Binder design against a Helicobacter tetratricopeptide repeat protein

The target is a tetratricopeptide repeat protein from Helicobacter, possibly a single domain of it.

Target sequence: MLVVLKKRVWQVVLLLAMALGVCYANSQAEEYYKMAKSYDENKDYSKALQYYQKAAEMGSANAYTDLGLMYAKGEGVAKDYSKALQYYQKAAEMGSADAYNKLGLMYDMGEGVEQDYS

Starting minibinder sequence: LEEELRRLKRKIKKLRKKMEKNDLFNRFFYRMRYGPGGDFAKALAVVASSSSSSSSSAVEDAKEYQSLMKRFVKLQIAKEKAEKAREAQ

Here is the predicted structure of the unmutated complex.
Amino acid sequence: MLVVLKKRVWQVVLLLAMALGVCYANSQAEEYYKMAKSYDENKDYSKALQYYQKAAEMGSANAYTDLGLMYAKGEGVAKDYSKALQYYQKAAEMGSADAYNKLGLMYDMGEGVEQDYS
Amino acid sequence: LEEELRRLKRKIKKLRKKMEKNDLFNRFFYRMRYGPGGDFAKALAVVASSSSSSSSSAVEDAKEYQSLMKRFVKLQIAKEKAEKAREAQ
């Protein structure tokens, strides 16, 4: 009985530690995303790309969306609608509403996807 | 699934062509395509703030366009995942 209770307490501690780790990751993701946005606005696309990638690795769906946008526009990278589509798909899977808008527009206008005749 | 995707694509294209007849949507599509995250609300606000006599109808068209696109994208992603799973076997 008491041993089972101590296991439950330890499991709660581990869950709390995991929750704190998720909070730190989300905070770091937002900081990297803001840095990337700042570099993007200053046209430092090399650093913007680096920090968008870091934010995406930390779980930022918006970073994936803006990575796709960089490839769609050819900012700091060669224009590549196929990569843009891949990044937008990842962001959409993570729940980004903006990624759904970007993807939908790409499919509607036929950018980086095969279109039907009609 | 393929039939539903084709039907949605036709509905989206028809609605987009209707919207393109209104010059307000030029900035709307630009912001949706090239705007940063969260820009749909700003793009919609531009359409909504127009003094045009059909601005209420334009807002509804923009909302429907987004809804149809979201539905199409969800189905397309599901189709591609199914295809990749089949190919991996």
């Amino acid at each position: 009985m008491l041993v089972v209770l101590k296991k439950r307490v330890w499991q709660v501690v581990l869950l709390l530690a995991m929750a704190l780790g998720v909070c730190y990751a989300n905070s770091q993701a937002e900081e990297y995303y803001k840095m990337a946005k700042s570099y993007d606005e200053n046209k430092d696309y090399s650093k913007a790309l680096q920090y968008y990638q870091k934010a995406a690795e930390m779980g930022s769906a918006n970073a994936y969306t803006d990575l796709g946008l960089m490839y769609a526009k050819g900012e700091g990278v060669a224009k590549d609608y196929s990569k843009a589509l891949q990044y937008y798909q990842k962001a959409a899977e993570m729940g980004s509403a903006d990624a759904y808008n970007k993807l939908g527009l790409m499919y509607d206008m036929g950018e980086g996807v095969e279109q039907d005749y009609s | 699934l393929e039939e539903e995707l084709r039907r949605l694509k036709r509905k989206i294209k028809k609605l987009r062509k209707k919207m393109e007849k209104n010059d307000l949507f030029n900035r709307f599509f630009y912001r949706m395509r090239y705007g940063p995250g969260g820009d749909f609300a700003k793009a919609l606000a531009v359409v909504a703030s127009s003094s045009s006599s059909s601005s209420s109808s334009a807002v509804e068209d923009a909302k429907e366009y987004q809804s149809l696109m979201k539905r199409f994208v969800k189905l397309q992603i599901a189709k591609e995942k199914a295809e990749k799973a089949r190919e991996a076997q």

Every complex described here is a computed model, and every binding outcome is a prediction drawn from such models rather than a measurement.

1. The variant with glutamine in place of Arg31, aspartate in place of Gly37, glutamate in place of Gln66 and valine in place of Ile77 should bind less tightly than the starting binder, our reference. It cannot be placed reliably on the target, so only the old contacts offer clues. Binder Gln66 hydrogen-bonds to target Asn101, and glutamate, which lacks the amide donor, may not preserve that bond. The other changes could matter too. The reference stands.

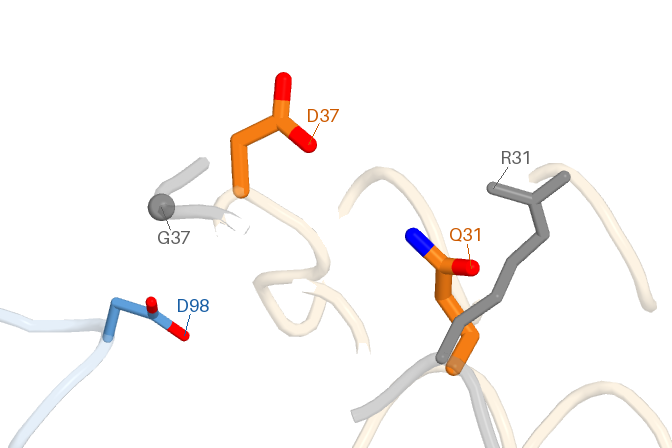
Aspartate in place of Gly37 and glutamine in place of Arg31, with target Asp98; close-ups show old side chains in gray, new ones in orange and target residues in blue. Only one of the repeated predictions is pictured each time, with dashes for its possible hydrogen bonds; the text counts only contacts that most of the models share.

2. Histidine in place of Gly38 leaves the design an about equally good binder by prediction. The loop glycine grazes target Asp98, and the much larger histidine only brushes target Asn62 and Asp98. The added bulk apparently finds little to hold, and it is not kept.

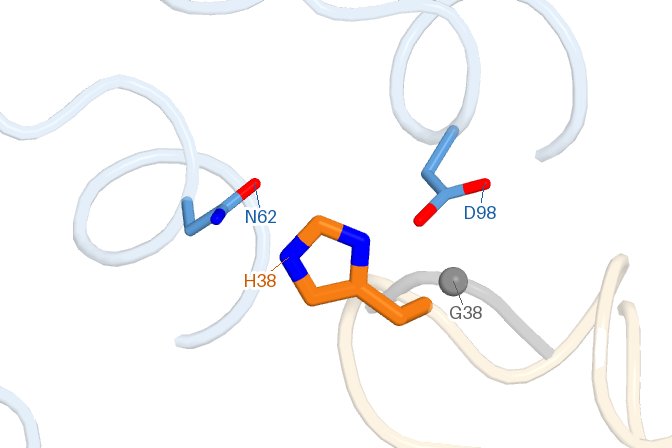
Histidine in place of Gly38, with target Asn62 and Asp98.

3. For the variant with leucine in place of Arg6, asparagine in place of Phe29, methionine in place of Phe40 and proline in place of Phe72, the predicted result is a large loss of binding. No dependable complex emerges. In the reference, binder Phe72 rests against target Tyr107, while the other replaced residues make only glancing contact. Proline removes that ring and tends to break helices, making damage to helix 4 a plausible cause. The changes are dropped.

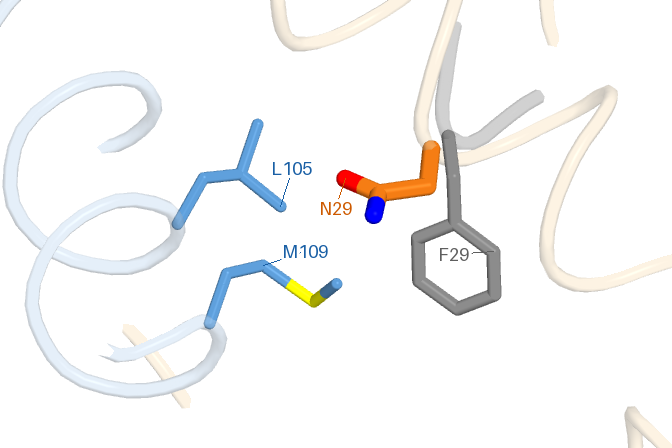
Asparagine in place of Phe29, with target Leu105 and Met109.

4. With tryptophan in place of Met32 and asparagine in place of Val73, modelled binding moves sharply downward. Binder Met32, in helix 2, lies against target Asn101 and has a backbone hydrogen bond with Lys102. Binder Val73, in helix 4, nestles among target Tyr100, Leu103 and Tyr107. Tryptophan may crowd its site, and asparagine may be too polar for that hydrophobic patch, but the variant's placement is too uncertain to tell. Neither is kept.

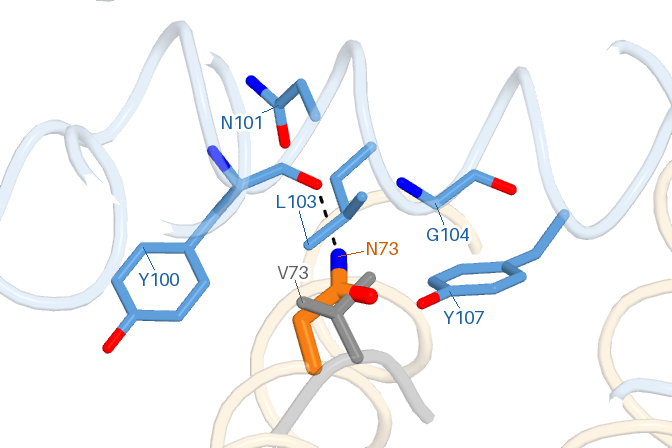
Asparagine in place of Val73, with target Tyr100, Leu103 and Tyr107.

5. The variant with tyrosine in place of both Arg6 and Asp39, serine in place of Val73 and methionine in place of Ile77 is expected to bind less tightly than the reference. Its contacts are unresolved. Of the replaced residues, only Val73 is well seated on the target, so trading it for small, polar serine is a reasonable suspect. The reference is unchanged.

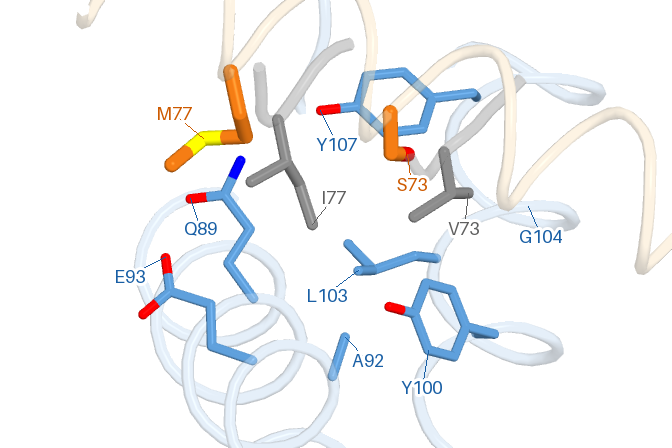
Serine in place of Val73 and methionine in place of Ile77, overlaid on the reference pose, with target Gln89, Tyr100, Leu103 and Tyr107.

6. Lysine in place of Pro36, with isoleucine in place of Met69, leaves the design a stronger predicted binder. The loop proline has no lasting contact, whereas lysine forms salt bridges with target Asp40 and Glu75 and lies along Asp66 and Leu69. A long chain with a positive tip suits this acidic region. In helix 4, methionine meets target Gly104 and Leu105, while branched isoleucine meets Asn101 and Gly104. The salt bridges are an attractive explanation, but neither change is tested alone. Both enter the new reference.

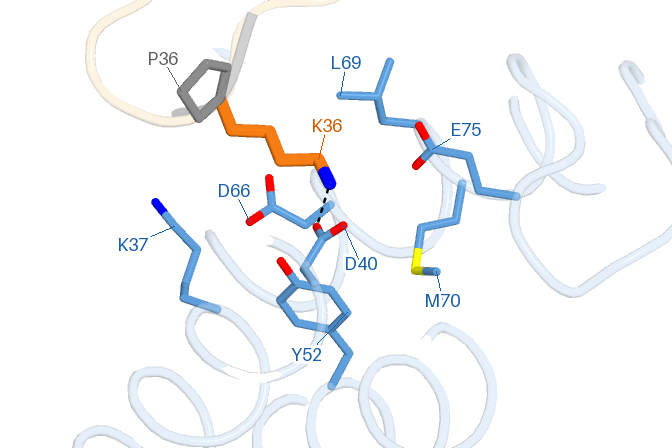
Lysine in place of Pro36, with target Asp40, Asp66, Leu69 and Glu75.

7. For alanine in place of Glu60, the computed result is approximate parity with the reference. Neither side chain at this helix 4 position engages the target, which probably explains the indifference. Binder Lys36 settles against target Asp40 without evident benefit, and the change is not adopted.

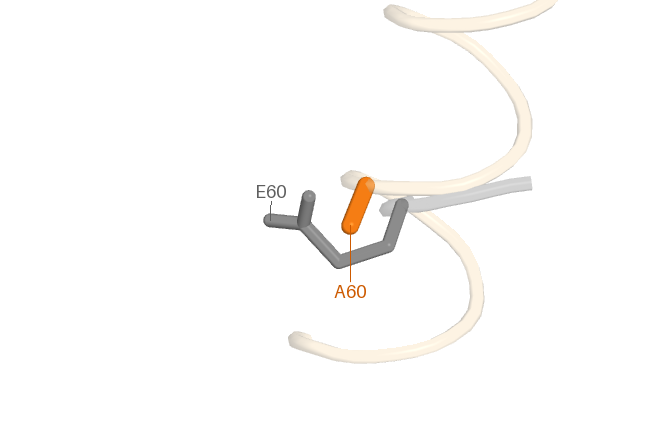
Alanine in place of Glu60, with no target residue near enough to draw.

8. After alanine in place of Ser50 and arginine in place of Lys81, modelled binding moves neither up nor down appreciably. Binder position 50, in helix 3, has no persistent contact either way. In helix 4, Lys81 is likewise unengaged, and arginine keeps its charge while only skimming target Glu93. The reference stays.

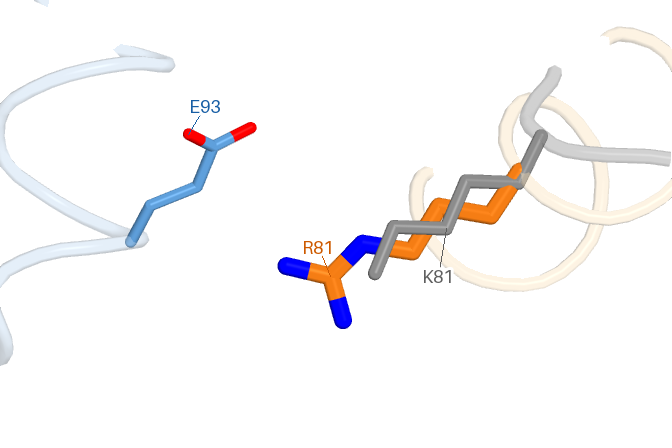
Arginine in place of Lys81, with target Glu93.

9. The variant with methionine in place of both Arg16 and Glu80, phenylalanine in place of Gly37 and leucine in place of Phe72 is predicted to bind far less tightly. It has no trustworthy bound arrangement. In the reference, Arg16 of binder helix 1 forms a salt bridge with target Asp108 and leans on Met109. Neutral methionine cannot supply that bridge, and leucine at position 72 offers target Tyr107 no aromatic partner. Either loss could contribute, and the set is discarded.

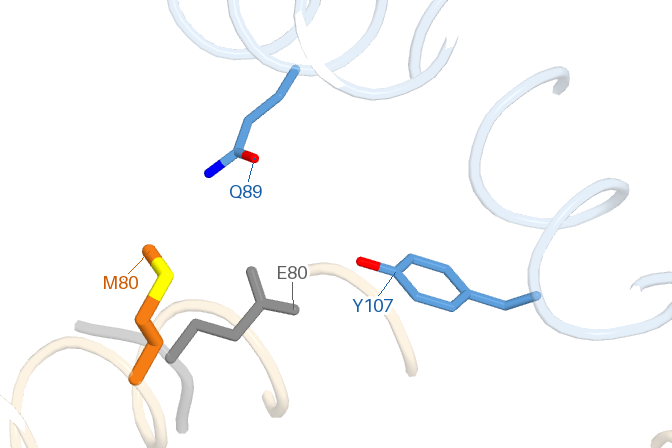
Methionine in place of Glu80, overlaid on the reference pose, with target Gln89 and Tyr107.

10. Arginine in place of Glu20, with glutamate in place of Ile69, leaves the design a much weaker binder in the model. The new contacts cannot be assigned. Binder Glu20 has no regular partner on the target, but Ile69 fits against target Asn101 and Gly104. Burying a charge where methionine and isoleucine both fit is the likelier problem. Neither change is retained.

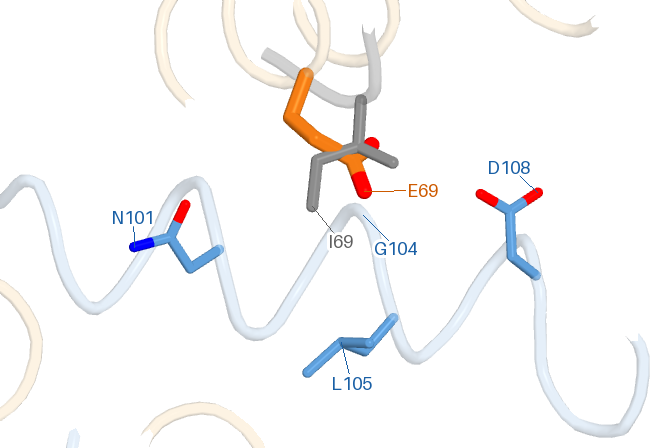
Glutamate in place of Ile69, with target Asn101, Gly104, Leu105 and Asp108.

11. When glutamine in place of Arg31 is examined alone, the predicted result is near parity. Both side chains at this helix 2 position only brush target Lys102. Hydrogen bonds appear between binder Gly37 and target Asp98, through the backbone, and between binder Asp39 and target Asn101, yet bring no clear gain. The reference holds, and this change alone seems unlikely to explain variant 1.

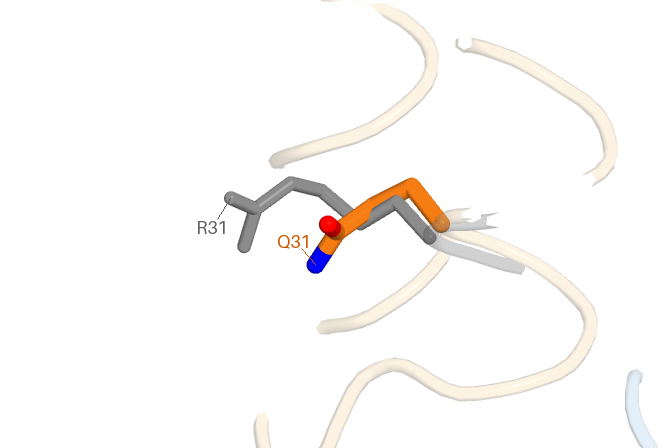
Glutamine in place of Arg31, with no target residue near enough to draw.

12. With glutamine in place of Arg31, glutamate in place of both Gly37 and Ala48, and glycine in place of Ser53, modelled binding moves upward. Where the loop glycine merely grazes target Asp98, Glu37 forms a salt bridge with target Lys37, rests against and hydrogen-bonds to Tyr33, and has a backbone hydrogen bond with Asp98. Binder Asp39 also engages target Asn101. The other new residues make no sustained contact, so Glu37 is the probable, though not isolated, contributor. All four changes pass into the reference.

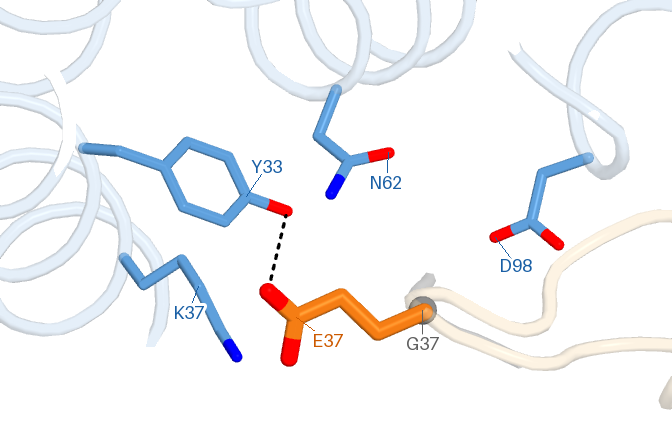
Glutamate in place of Gly37, with target Tyr33, Lys37, Asn62 and Asp98.

13. The variant with aspartate in place of Met32 and serine in place of Glu80 should, by prediction, bind far less tightly. No convincing complex is found. Binder Met32 spans target Asn101 and Leu105, a surface that short, charged aspartate probably covers poorly. Serine may also be too short to keep the hydrogen bond from binder Glu80 to target Gln89. Both changes are dropped.

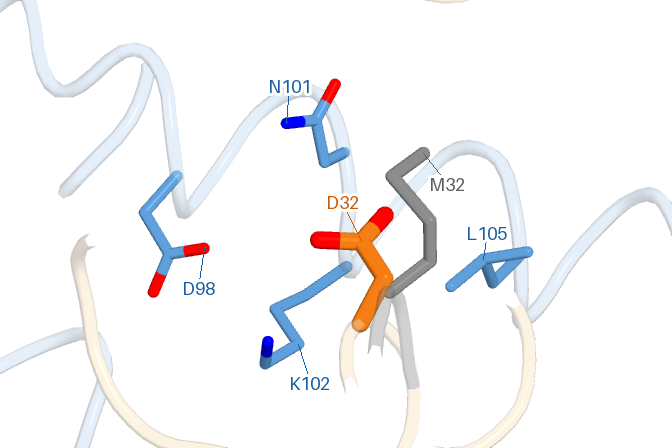
Aspartate in place of Met32, with target Asp98, Asn101, Lys102 and Leu105.

14. Proline in place of Ile12, glutamine in place of Arg33, glutamate in place of Asp39 and asparagine in place of Phe40 leave a far weaker predicted binder. Its position on the target is uncertain, and several causes are plausible. Proline may distort helix 1 where Ile12 meets target Asp108. Glutamine cannot keep the salt bridge from binder Arg33 to target Glu111. Lengthening binder Asp39 could upset its hydrogen bond to target Asn101 and salt bridge with Lys102. None is carried forward.

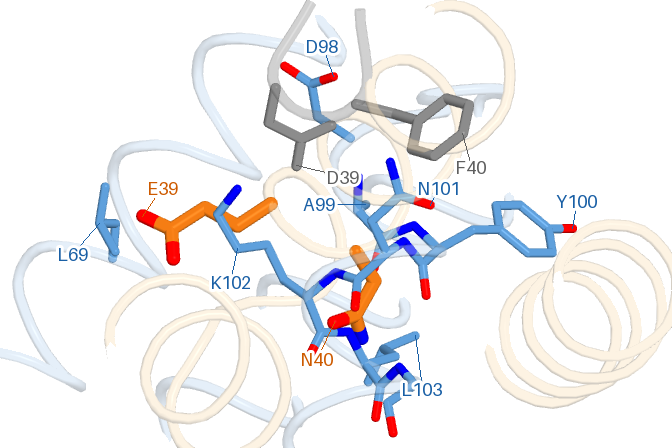
Glutamate in place of Asp39 and asparagine in place of Phe40, overlaid on the reference pose, with target Asp98, Asn101 and Lys102.

15. For asparagine in place of Arg16 with methionine in place of Val73, the computed result is a large loss relative to the reference. The bound geometry is unresolved, but asparagine lacks the charge to pair with target Asp108. Methionine, though hydrophobic, may be too long for valine's seat among target Tyr100, Leu103 and Tyr107. These effects cannot be separated, and the reference remains.

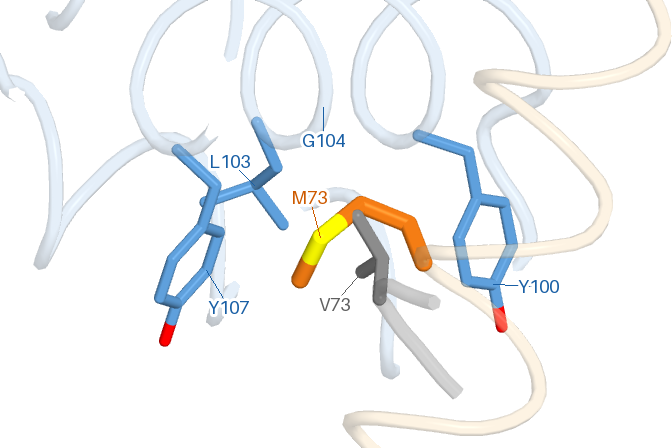
Methionine in place of Val73, with target Tyr100, Leu103, Gly104 and Tyr107.

16. After leucine in place of Lys9, modelled binding moves strongly upward. The helix 1 lysine only skims target Tyr107 and Glu114, whereas leucine sits against target Tyr107 and Tyr117. Binder Glu2, Leu5 and Arg6 also close around target Tyr117, although binder Val73 loses its contact with Tyr107. This lone change earns the credit, probably because a nonpolar side chain suits the tyrosine rings better than a charged one. It joins the reference.

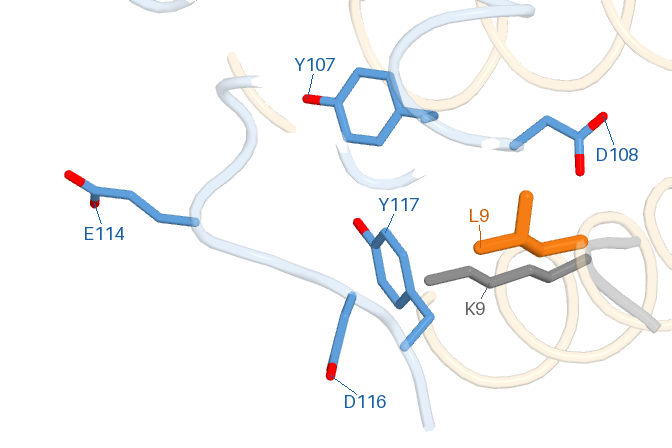
Leucine in place of Lys9, with target Tyr107, Glu114 and Tyr117.

17. The variant with alanine in place of Glu37 is expected to bind less tightly than the reference. Glutamate's salt bridge with target Lys37, contact with Tyr33 and hydrogen bonds with Asn62 and Asp98 disappear, and binder Asp39 also lets go of target Asp98. Alanine touches target Asn62 and makes a backbone hydrogen bond with Asp66, while binder Lys36 gains a salt bridge with target Glu75 and binder Lys70 meets target Tyr100. These apparently do not compensate, supporting a role for glutamate's reach and charge. Glu37 stays.

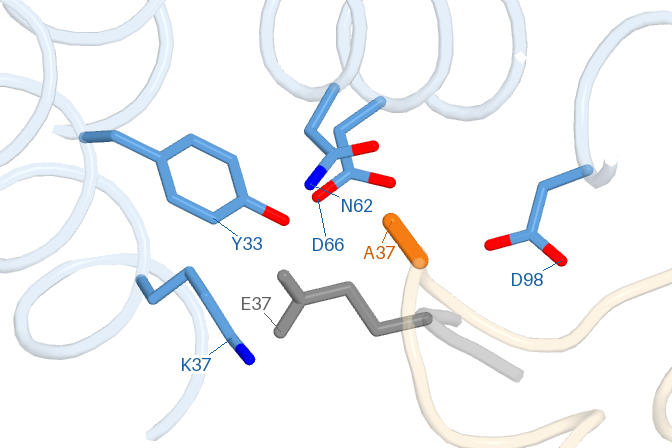
Alanine in place of Glu37, with target Tyr33, Lys37, Asn62, Asp66 and Asp98.

The best design overall is variant 16, carrying Leu9, Gln31, Lys36, Glu37, Glu48, Gly53 and Ile69. It is predicted to bind far better than the start, and its interface is modelled with confidence.

Final sequence: LEEELRRLLRKIKKLRKKMEKNDLFNRFFYQMRYGKEGDFAKALAVVESSSSGSSSSAVEDAKEYQSLIKRFVKLQIAKEKAEKAREAQ

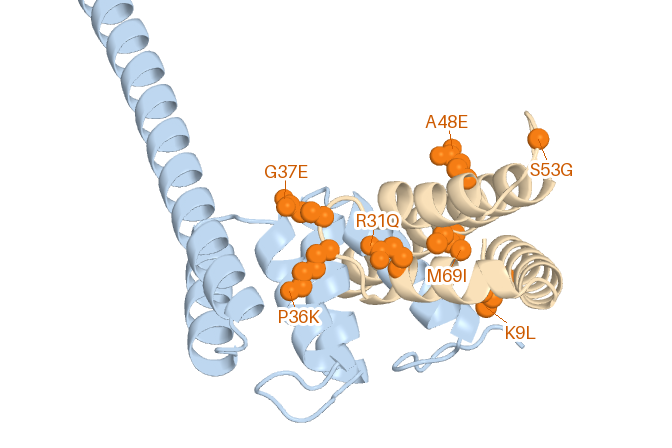
The whole final complex, with the target pale blue, the binder pale orange and side chains that differ from the start as orange spheres.

The predictions favor a binder that combines nonpolar contacts from its helices with a charge-matched loop. The clearest evidence, from single changes, supports leucine at binder position 9 against target Tyr107 and Tyr117, and glutamate at position 37 facing target Tyr33 and Lys37.

Combined changes and modelled contacts suggest the rest. They favor positive side chains at binder positions 16, 33 and 36, facing target Asp108, Glu111 and Asp40 respectively, and aspartate at 39 beside target Asn101 and Lys102. Hydrophobic binder residues Met32, Ile69, Phe72 and Val73 cover the target helix from Tyr100 to Tyr107, while binder Tyr65, Gln66, Gln76 and Glu80 add hydrogen bonds around them. The predictions disfavor variants that put proline in the contacting helices, neutralize Arg16, introduce a negative charge at 32 or 69, or give position 73 a polar or longer side chain.